Engineer: The surface this antibody Fv covers is a mostly helical patch of Drosophila melanogaster krasavietz (kra), where hydrophobic side chains lie among charged ones.

Target: KLHKAQASQEAKRELQQALIDDINDEKPYNEITSDIKDFSQRTNIPDHEIIVIIWSTIMSLGEWNKKEELVTDQAVRHLKNYCPLLQAFASTDRSELALILKVQEFCYENMNFMKAFQKIILLFYKTEVLSEEIILRWYKEGHSNKGKMHFLEQMRKFVEWLQSAEEESESE

Starting Fv: VH: EVQLVESGAEVKKPGSSVKVSCKASGGTFSIYAISWVRQAPGQGLEWMGRIIPIWDEAKYAQKFQGRVTITADESTSTAYMELSSLRSEDTAVYYCARDDEFYFDYMDVWGQGTTVTVSS VL: QSALTQPASVSGSLGQSVTISCTGTSSDVGGYNYVSWYQQHPGKAPNLMIYEVSNRPGVSNRFSGSKSGNTASLTISGLQAEDEADYYCSSYTSSNTYVFGGGTKLTVL

Structure prediction before any mutation:
């Protein structure tokens, strides 16, 4: 069990490096996606673990501003470029929830990103990386305890907007 | 298909304020940015600021900081731009525009423009 | 508040090509791939022609955009009479604002 967990961690580090190499080589996203899918098949790493590695790798490539008011727009601009890659691996409810939880963790652990969460989630909603259903599930009970009160309050108006669009005929 | 319709022309005295409205129809309002851009007679375009209505989040160009207030009313799908302490140099056509992609870099739907004339 | 520099006017003959330049700094045109071009006919609102340096929002492929360093370019090929208009570049800035160029009047001869 421990050796299997260590071997899985080695494969994940190898995937991260392969992704960095593909991005540095300026490969088109369809080729990067194929490379990752081949790796995933050889190593049996599921999409909900792949998408988290993609997120972490993409964010490691940024040179982030220390000022909170500047980093949010910087992050959205950076992530916009990689949404096609993230979407390719947002294949299940599990993978979408894993992504939003990783974003929550990232923003909690990086103080300059504390106010960026809602804009990142909005970007992922508009680019169809995250579905309405999974955002609502995260809000209701799928979130972690990391900064819970802060991120739930941050998301409140967006979630209310999503809910009114779903309940328009009954909530009037 | 989103459409933006602005309020009618205004004539104002120096030192007063003007509030221009921009009503959106035919699409989603609250989660897109609305920018305000003005154009003085015979001159170029000048970005004034923007709002993201769902969060009531406004950002202003430095030149207008302190004189401009941009707000939104989600219930009516209407954005507002109020410019105070008017001067003759503020005579311009005032456009609202929606940014349909990520709030940053392109304004794809424009209002028809509101002429504001500041004269003594 | 950086101003983007455009030539005041350019001209070209029917069927030919023209290029309009837009020069900024590393804090706007050079630092980001968020450069847009707008066409404005007299008395009308601007119309988006190019976004993200080179992408077309469903407009004619006679319009193309590019960037090198701090200078963006709009090229209009196969000039037609209706291309006669004012053209503005715009860029996102490091201050999270937009700026416009001063505009270029295109005359079709």
């Amino acid at each position: 069990k421990l050796h299997k967990a260590q071997a899985s961690q080695e494969a994940k580090r190898e995937l991260q490096q392969a992704l960095i190499d593909d991005i540095n080589d300026e490969k088109p996203y369809n080729e990067i996606t194929s490379d990752i899918k081949d790796f995933s098949q050889r190593t049996n790493i599921p999409d909900h673990e792949i998408i988290v590695i993609i997120w972490s790798t993409i964010m490691s490539l940024g040179e982030w501003n220390k000022k909170e008011e500047l980093v949010t727009d910087q992050a959205v601009r950076h992530l916009k470029n990689y949404c096609p890659l993230l979407q390719a691996f947002a294949s299940t409810d599990r993978s979408e929830l894993a992504l939003i939880l990783k974003v929550q963790e990232f923003c909690y652990e990086n103080m300059n990103f504390m106010k960026a969460f809602q804009k990142i989630i909005l970007l992922f909603y508009k680019t169809e990386v995250l579905s309405e259903e999974i955002i609502l599930r995260w809000y209701k009970e799928g979130h972690s305890n990391k900064g819970k009160m802060h991120f739930l309050e941050q998301m409140r108006k967006f979630v209310e907007w999503l809910q009114s669009a779903e309940e328009e005929s009954e909530s009037e | 298909e989103v459409q933006l319709v602005e309020s009618g022309a205004e004539v104002k005295k120096p030192g007063s304020s003007v509030k221009v409205s921009c009503k959106a129809s035919g699409g989603t309002f609250s989660i897109y940015a609305i920018s305000w851009v003005r154009q003085a007679p015979g001159q170029g375009l000048e970005w004034m600021g923007r709002i993201i209505p769902i969060w009531d989040e406004a950002k202003y160009a430095q030149k207008f900081q302190g004189r401009v207030t941009i707000t939104a009313d989600e219930s009516t799908s209407t954005a507002y731009m109020e410019l105070s302490s008017l001067r003759s140099e503020d005579t311009a056509v005032y456009y609202c525009a929606r940014d349909d992609e990520f709030y940053f870099d392109y304004m794809d739907v424009w209002g028809q423009g509101t002429t504001v004339t500041v004269s003594s | 508040q950086s101003a983007l520099t455009q030539p005041a006017s350019v001209s070209g003959s029917l069927g030919q090509s023209v290029t309009i330049s837009c020069t900024g700094t590393s804090s706007d045109v050079g630092g980001y791939n968020y450069v847009s071009w707008y066409q404005q006919h007299p008395g009308k609102a601007p119309n988006l022609m190019i976004y993200e340096v080179s992408n077309r929002p469903g407009v004619s492929n006679r319009f193309s955009g590019s960037k090198s360093g701090n200078t963006a370019s709009l090229t209009i090929s196969g000039l037609q009479a209706e291309d006669e208009a004012d053209y503005y570049c715009s860029s996102y800035t490091s201050s999270n604002t937009y700026v416009f160029g001063g505009g270029t009047k295109l005359t079709v001869l």

How do they meet?

Analyst: Both the complexes and the binding outcomes here are computed, not measured. HC and LC mark the binder's heavy and light chains, each numbered sequentially.

HC T28, I31 and I54 gather around target W161, while HC W55 and F102 cover the stretch from target Q118 to T127. HC E57 and E74 form salt bridges with target K119 and K157. Several LC tyrosines lie against target R77, and one, LC Y92, hydrogen-bonds to target D73.

Engineer: What happens with HC I31->F, P53->D and W55->T?

Analyst: The trial comes out behind in the prediction. In the parent sequence, the best design so far, HC I31 in CDR-H1 rests on target L122 and W161. In CDR-H2, HC P53 grazes target K157, and HC W55 covers target Q118, K119 and L122. The variant has no reliable placement, so its contacts are unknown. Crowding or altered loop shape could contribute.

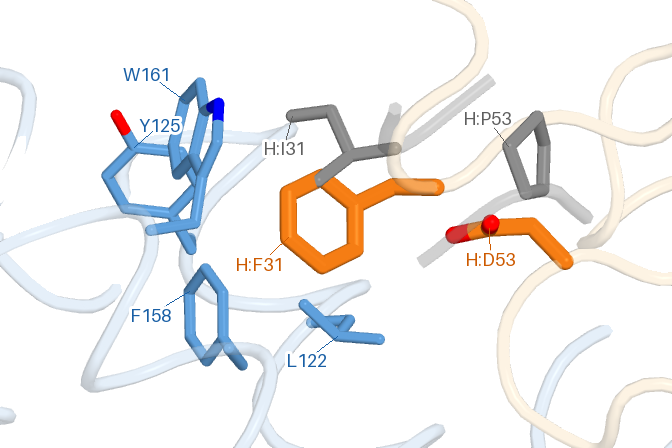
HC I31->F and P53->D near target L122, Y125, F158 and W161, with old side chains gray, new ones orange and target residues blue. Here and below, any dashes link polar atoms that lie close in one sampled model; the description keeps to bonds found in a majority of the models.

Engineer: And HC Y32->F, S35->H and R50->G?

Analyst: These are predicted to weaken binding, so the parent sequence stays. Beforehand, HC Y32 leans on target K126, HC R50 brushes target D73, and HC S35 has no stable contact. The new arrangement is uncertain, and no single edit can be blamed.

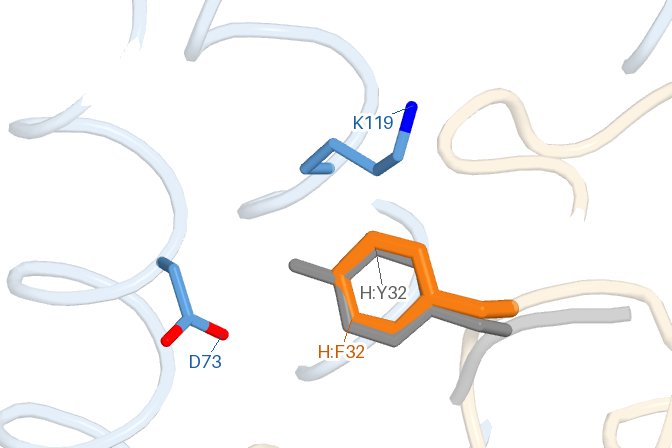
HC Y32->F with target D73 and K119, the old binder overlaid on the new pose.

Engineer: What about HC I31->L, S35->H, R50->G and K59->Y?

Analyst: The predicted effect is strongly positive, and all four enter the parent sequence. HC L31 keeps the contacts with target L122 and W161, while the other new residues make no lasting contact.

The larger change is in CDR-H3, where HC Y103 leaves target L122 for V76 and R77 and hydrogen-bonds to target K80. HC Y32 loses target K126, and HC F104 loses target V76. Removing the bulky arginine may let the loop settle differently, but no edit is isolated.

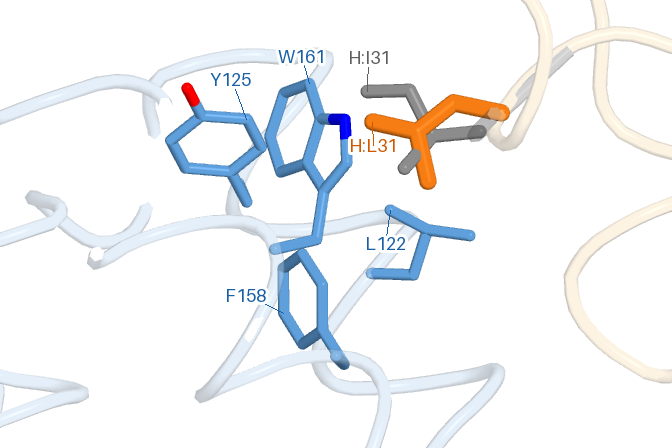
HC I31->L beside target L122, Y125, F158 and W161.

Engineer: How do HC I54->E, HC Y103->W and LC Y34->D fare?

Analyst: They are predicted to be very damaging and are dropped. HC I54 ordinarily sits against target F158, with a backbone hydrogen bond to target K157, while HC Y103 and LC Y34 both meet target R77. No dependable pose emerges. Plausible costs are a charge on a hydrophobic patch, an oversized ring in CDR-H3 and lost aromatic packing in CDR-L1.

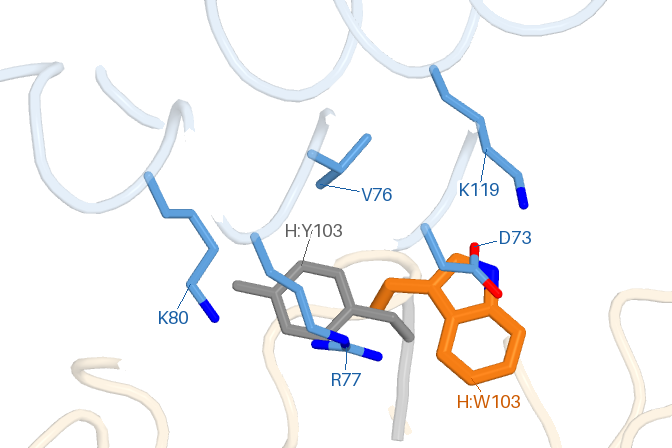
HC Y103->W among target D73, V76, R77, K80 and K119.

Engineer: Suppose the edits are HC G27->Y, HC L31->I and LC N96->Y?

Analyst: That trial comes out slightly ahead in the prediction and is carried forward. The restored HC I31 reaches target K126 as well as L122 and W161, and HC I54 gains target W161. In CDR-L3, LC Y96 lies against target D73, which asparagine only skims. HC Y27 has no steady target partner. Somewhat fuller packing may explain the gain.

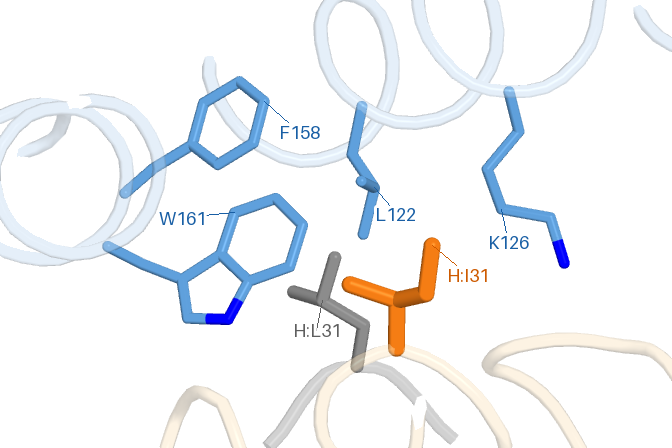
HC L31->I with target L122, K126, F158 and W161.

Engineer: What follows from HC E101->S with LC Y34->W and Y92->K?

Analyst: The variant is far inferior by the score and is set aside. HC E101 has salt bridges to target K80 and K126, which serine cannot form. Both LC tyrosines touch target R77, and LC Y92 hydrogen-bonds to target D73. The new contacts are unresolved, though lysine beside that arginine could be repelled.

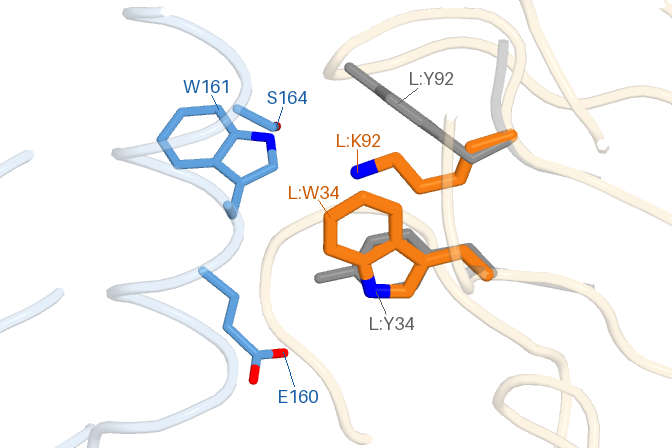
LC Y34->W and Y92->K with target E160, W161 and S164, the old binder superimposed on the new pose.

Engineer: And HC E101->Y with LC Y96->N?

Analyst: The pair is predicted to be tolerated, with no gain, so the parent sequence stands. HC Y101 trades the salt bridges for packing against the same lysines, and LC N96 still meets target D73. HC D105 and LC E52 now pair with target K80, perhaps compensating for the lost acid. HC I31 loses target K126, and HC W55 its hydrogen bond to target Q118.

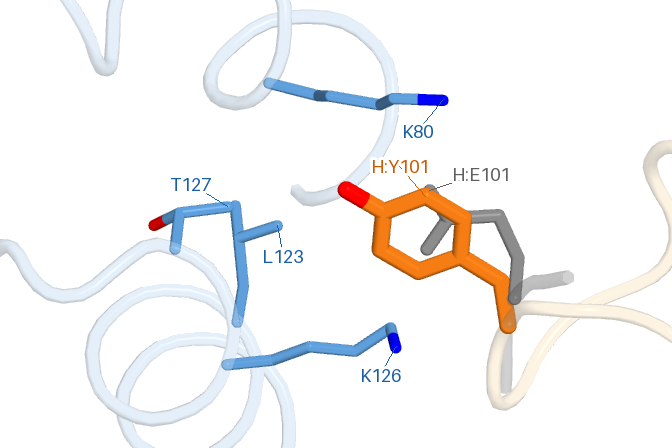
HC E101->Y near target K80, L123, K126 and T127.

Engineer: What do LC T93->A, S94->G and Y96->Q do in CDR-L3?

Analyst: They are predicted to be slightly advantageous and are kept. LC Q96 rests on target D73 as the tyrosine does, and the other two positions make no steady contact before or after. The contacts do not explain this gain.

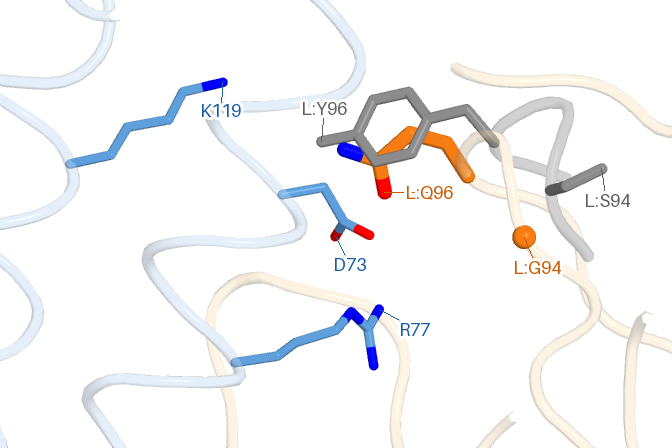
LC Y96->Q and S94->G with target D73, R77 and K119.

Engineer: How about HC I31->M, HC I54->E and LC Y92->D?

Analyst: The predicted effect is strongly negative, and none is retained. The two isoleucines together cover target L122, K126, F158 and W161, while LC Y92 engages target D73 and R77. The variant cannot be placed with confidence. Glutamate again may suit the aromatic patch poorly, and aspartate could repel target D73.

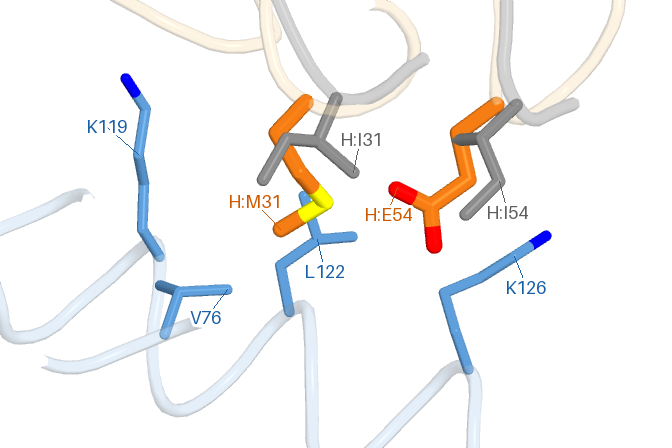
HC I31->M and I54->E with target V76, K119, L122 and K126, the old binder laid over the new pose.

Engineer: What comes of HC F102->W and F104->Y in CDR-H3?

Analyst: They are predicted to weaken binding greatly and are discarded. HC F102 nestles among target V76, K119, L122, L123 and K126, and HC F104 hydrogen-bonds through its backbone to target R77. Such enclosed surroundings may leave no room for tryptophan, but the new pose is unreliable, and the added hydroxyl could also matter.

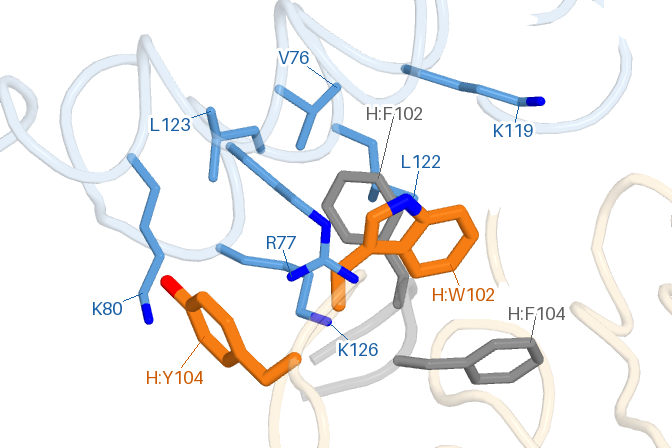
HC F102->W and F104->Y amid target V76, R77, K80, K119, L122, L123 and K126.

Engineer: And HC I54->L with LC S95->R and Q96->N?

Analyst: This trial is superior by the score and becomes the parent sequence. HC L54 preserves the backbone bond to target K157 and the packing against target F158 and W161. LC R95 lies along target L70, which serine hardly reaches, although it approaches the like charge of target K67. LC N96 only grazes target E69 and D73, while LC Y92 adds packing against the latter. The new packing may outweigh the repulsion, but no edit can be singled out.

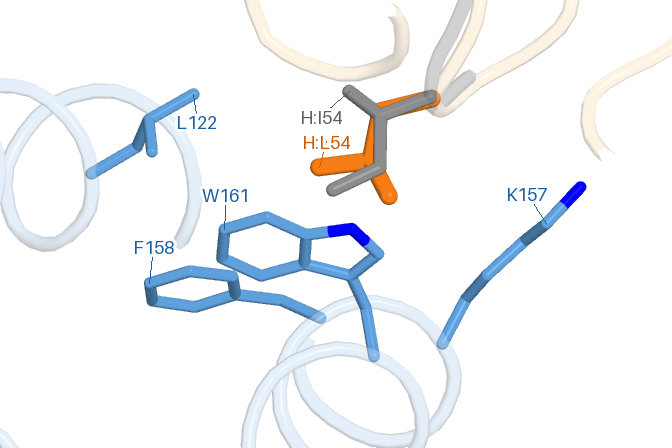
HC I54->L beside target L122, K157, F158 and W161.

Engineer: Where do HC S30->F and Y103->Q lead?

Analyst: They come out far behind in the prediction, leaving the parent sequence unchanged. HC S30 sits against target W161, and HC Y103 spans target V76 and R77. The variant's placement is uncertain. Phenylalanine may crowd the target tryptophan, and glutamine may be a poor substitute for the tyrosine's flat ring.

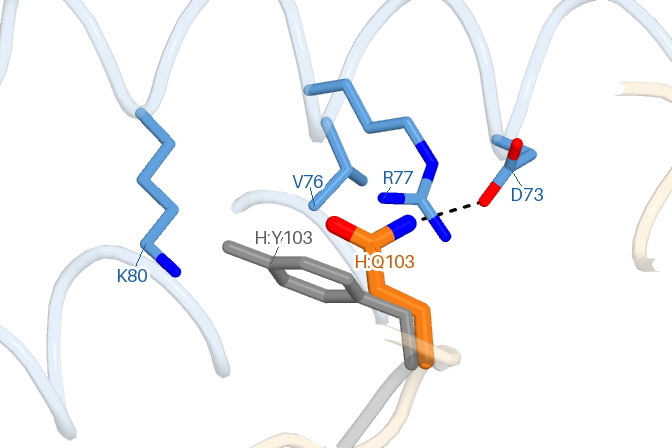
HC Y103->Q near target D73, V76, R77 and K80.

Engineer: What does HC W55->N do alone?

Analyst: It comes out about level in the prediction and is not adopted. Asparagine keeps the hydrogen bond to target Q118 but gives up the ring's packing against target Q118, K119 and L122. HC L54 gains packing against target K157, and LC Y92 loses its packing against target D73. The large ring therefore seems dispensable here.

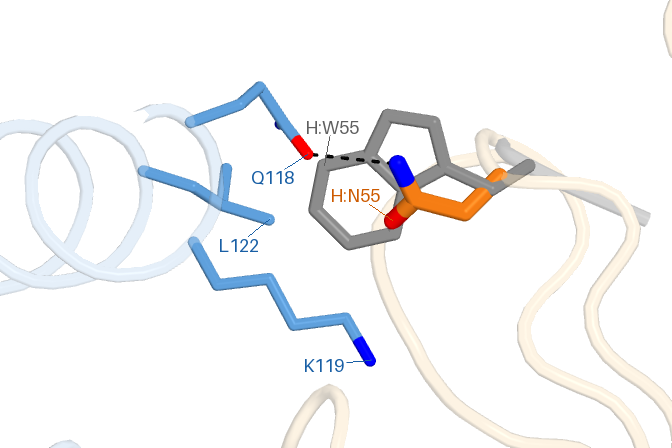
HC W55->N beside target Q118, K119 and L122.

Engineer: And HC W55->F, HC D100->S and LC R95->E?

Analyst: The predicted effect is about neutral, so the parent sequence stays. HC F55 keeps the ring's packing without the hydrogen bond to target Q118. HC S100, like the aspartate, only brushes target K126. LC E95 still lies along target L70 and removes the like charge near target K67. Target K126 gains a backbone hydrogen bond from HC I31, packing from HC Y32 and a salt bridge with HC E101. The contacts do not explain why no gain follows.

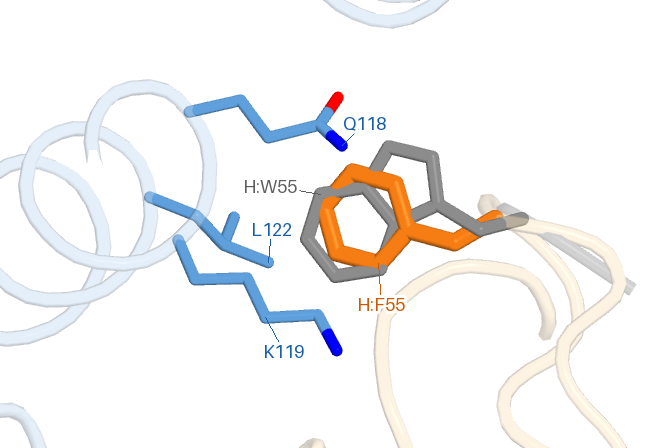
HC W55->F with target Q118, K119 and L122.

Engineer: Which design is best overall?

Analyst: It carries HC G27->Y, S35->H, R50->G, I54->L and K59->Y, with LC T93->A, S94->G and S95->R. It comes out far ahead of the start in the prediction, with moderate confidence in the modelled interface.

Final Fv: VH: EVQLVESGAEVKKPGSSVKVSCKASGYTFSIYAIHWVRQAPGQGLEWMGGIIPLWDEAYYAQKFQGRVTITADESTSTAYMELSSLRSEDTAVYYCARDDEFYFDYMDVWGQGTTVTVSS VL: QSALTQPASVSGSLGQSVTISCTGTSSDVGGYNYVSWYQQHPGKAPNLMIYEVSNRPGVSNRFSGSKSGNTASLTISGLQAEDEADYYCSSYAGRNTYVFGGGTKLTVL

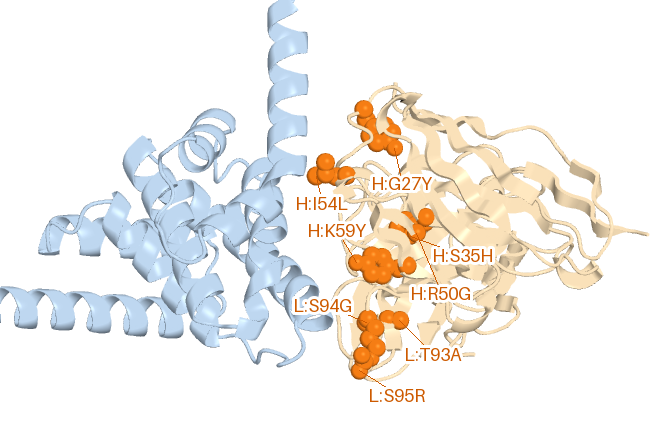
The whole final complex, with the target pale blue, the binder pale orange and side chains that differ from the start as orange spheres.

Engineer: What does this target want from a binder?

Analyst: The predictions favor branched hydrophobic side chains at HC 31 and 54 around target L122, F158 and W161, and phenylalanine at HC 102 among target V76, L122 and L123. They favor tyrosines at HC 103, LC 34 and LC 92 against target R77. Acids at HC 57, 74 and 101 meet target lysines, although tyrosine is tolerated at HC 101. HC 55 seems to manage with either a hydrogen bond or ring packing. Positions without direct contact, such as HC 35, 50 and 59, may matter by shaping the loops.

The predictions disfavor variants with charge at HC 54, LC 34 or LC 92, or with bulkier rings at HC 30, 31, 102 or 103. Each of those edits comes with others, so these cautions remain inferences.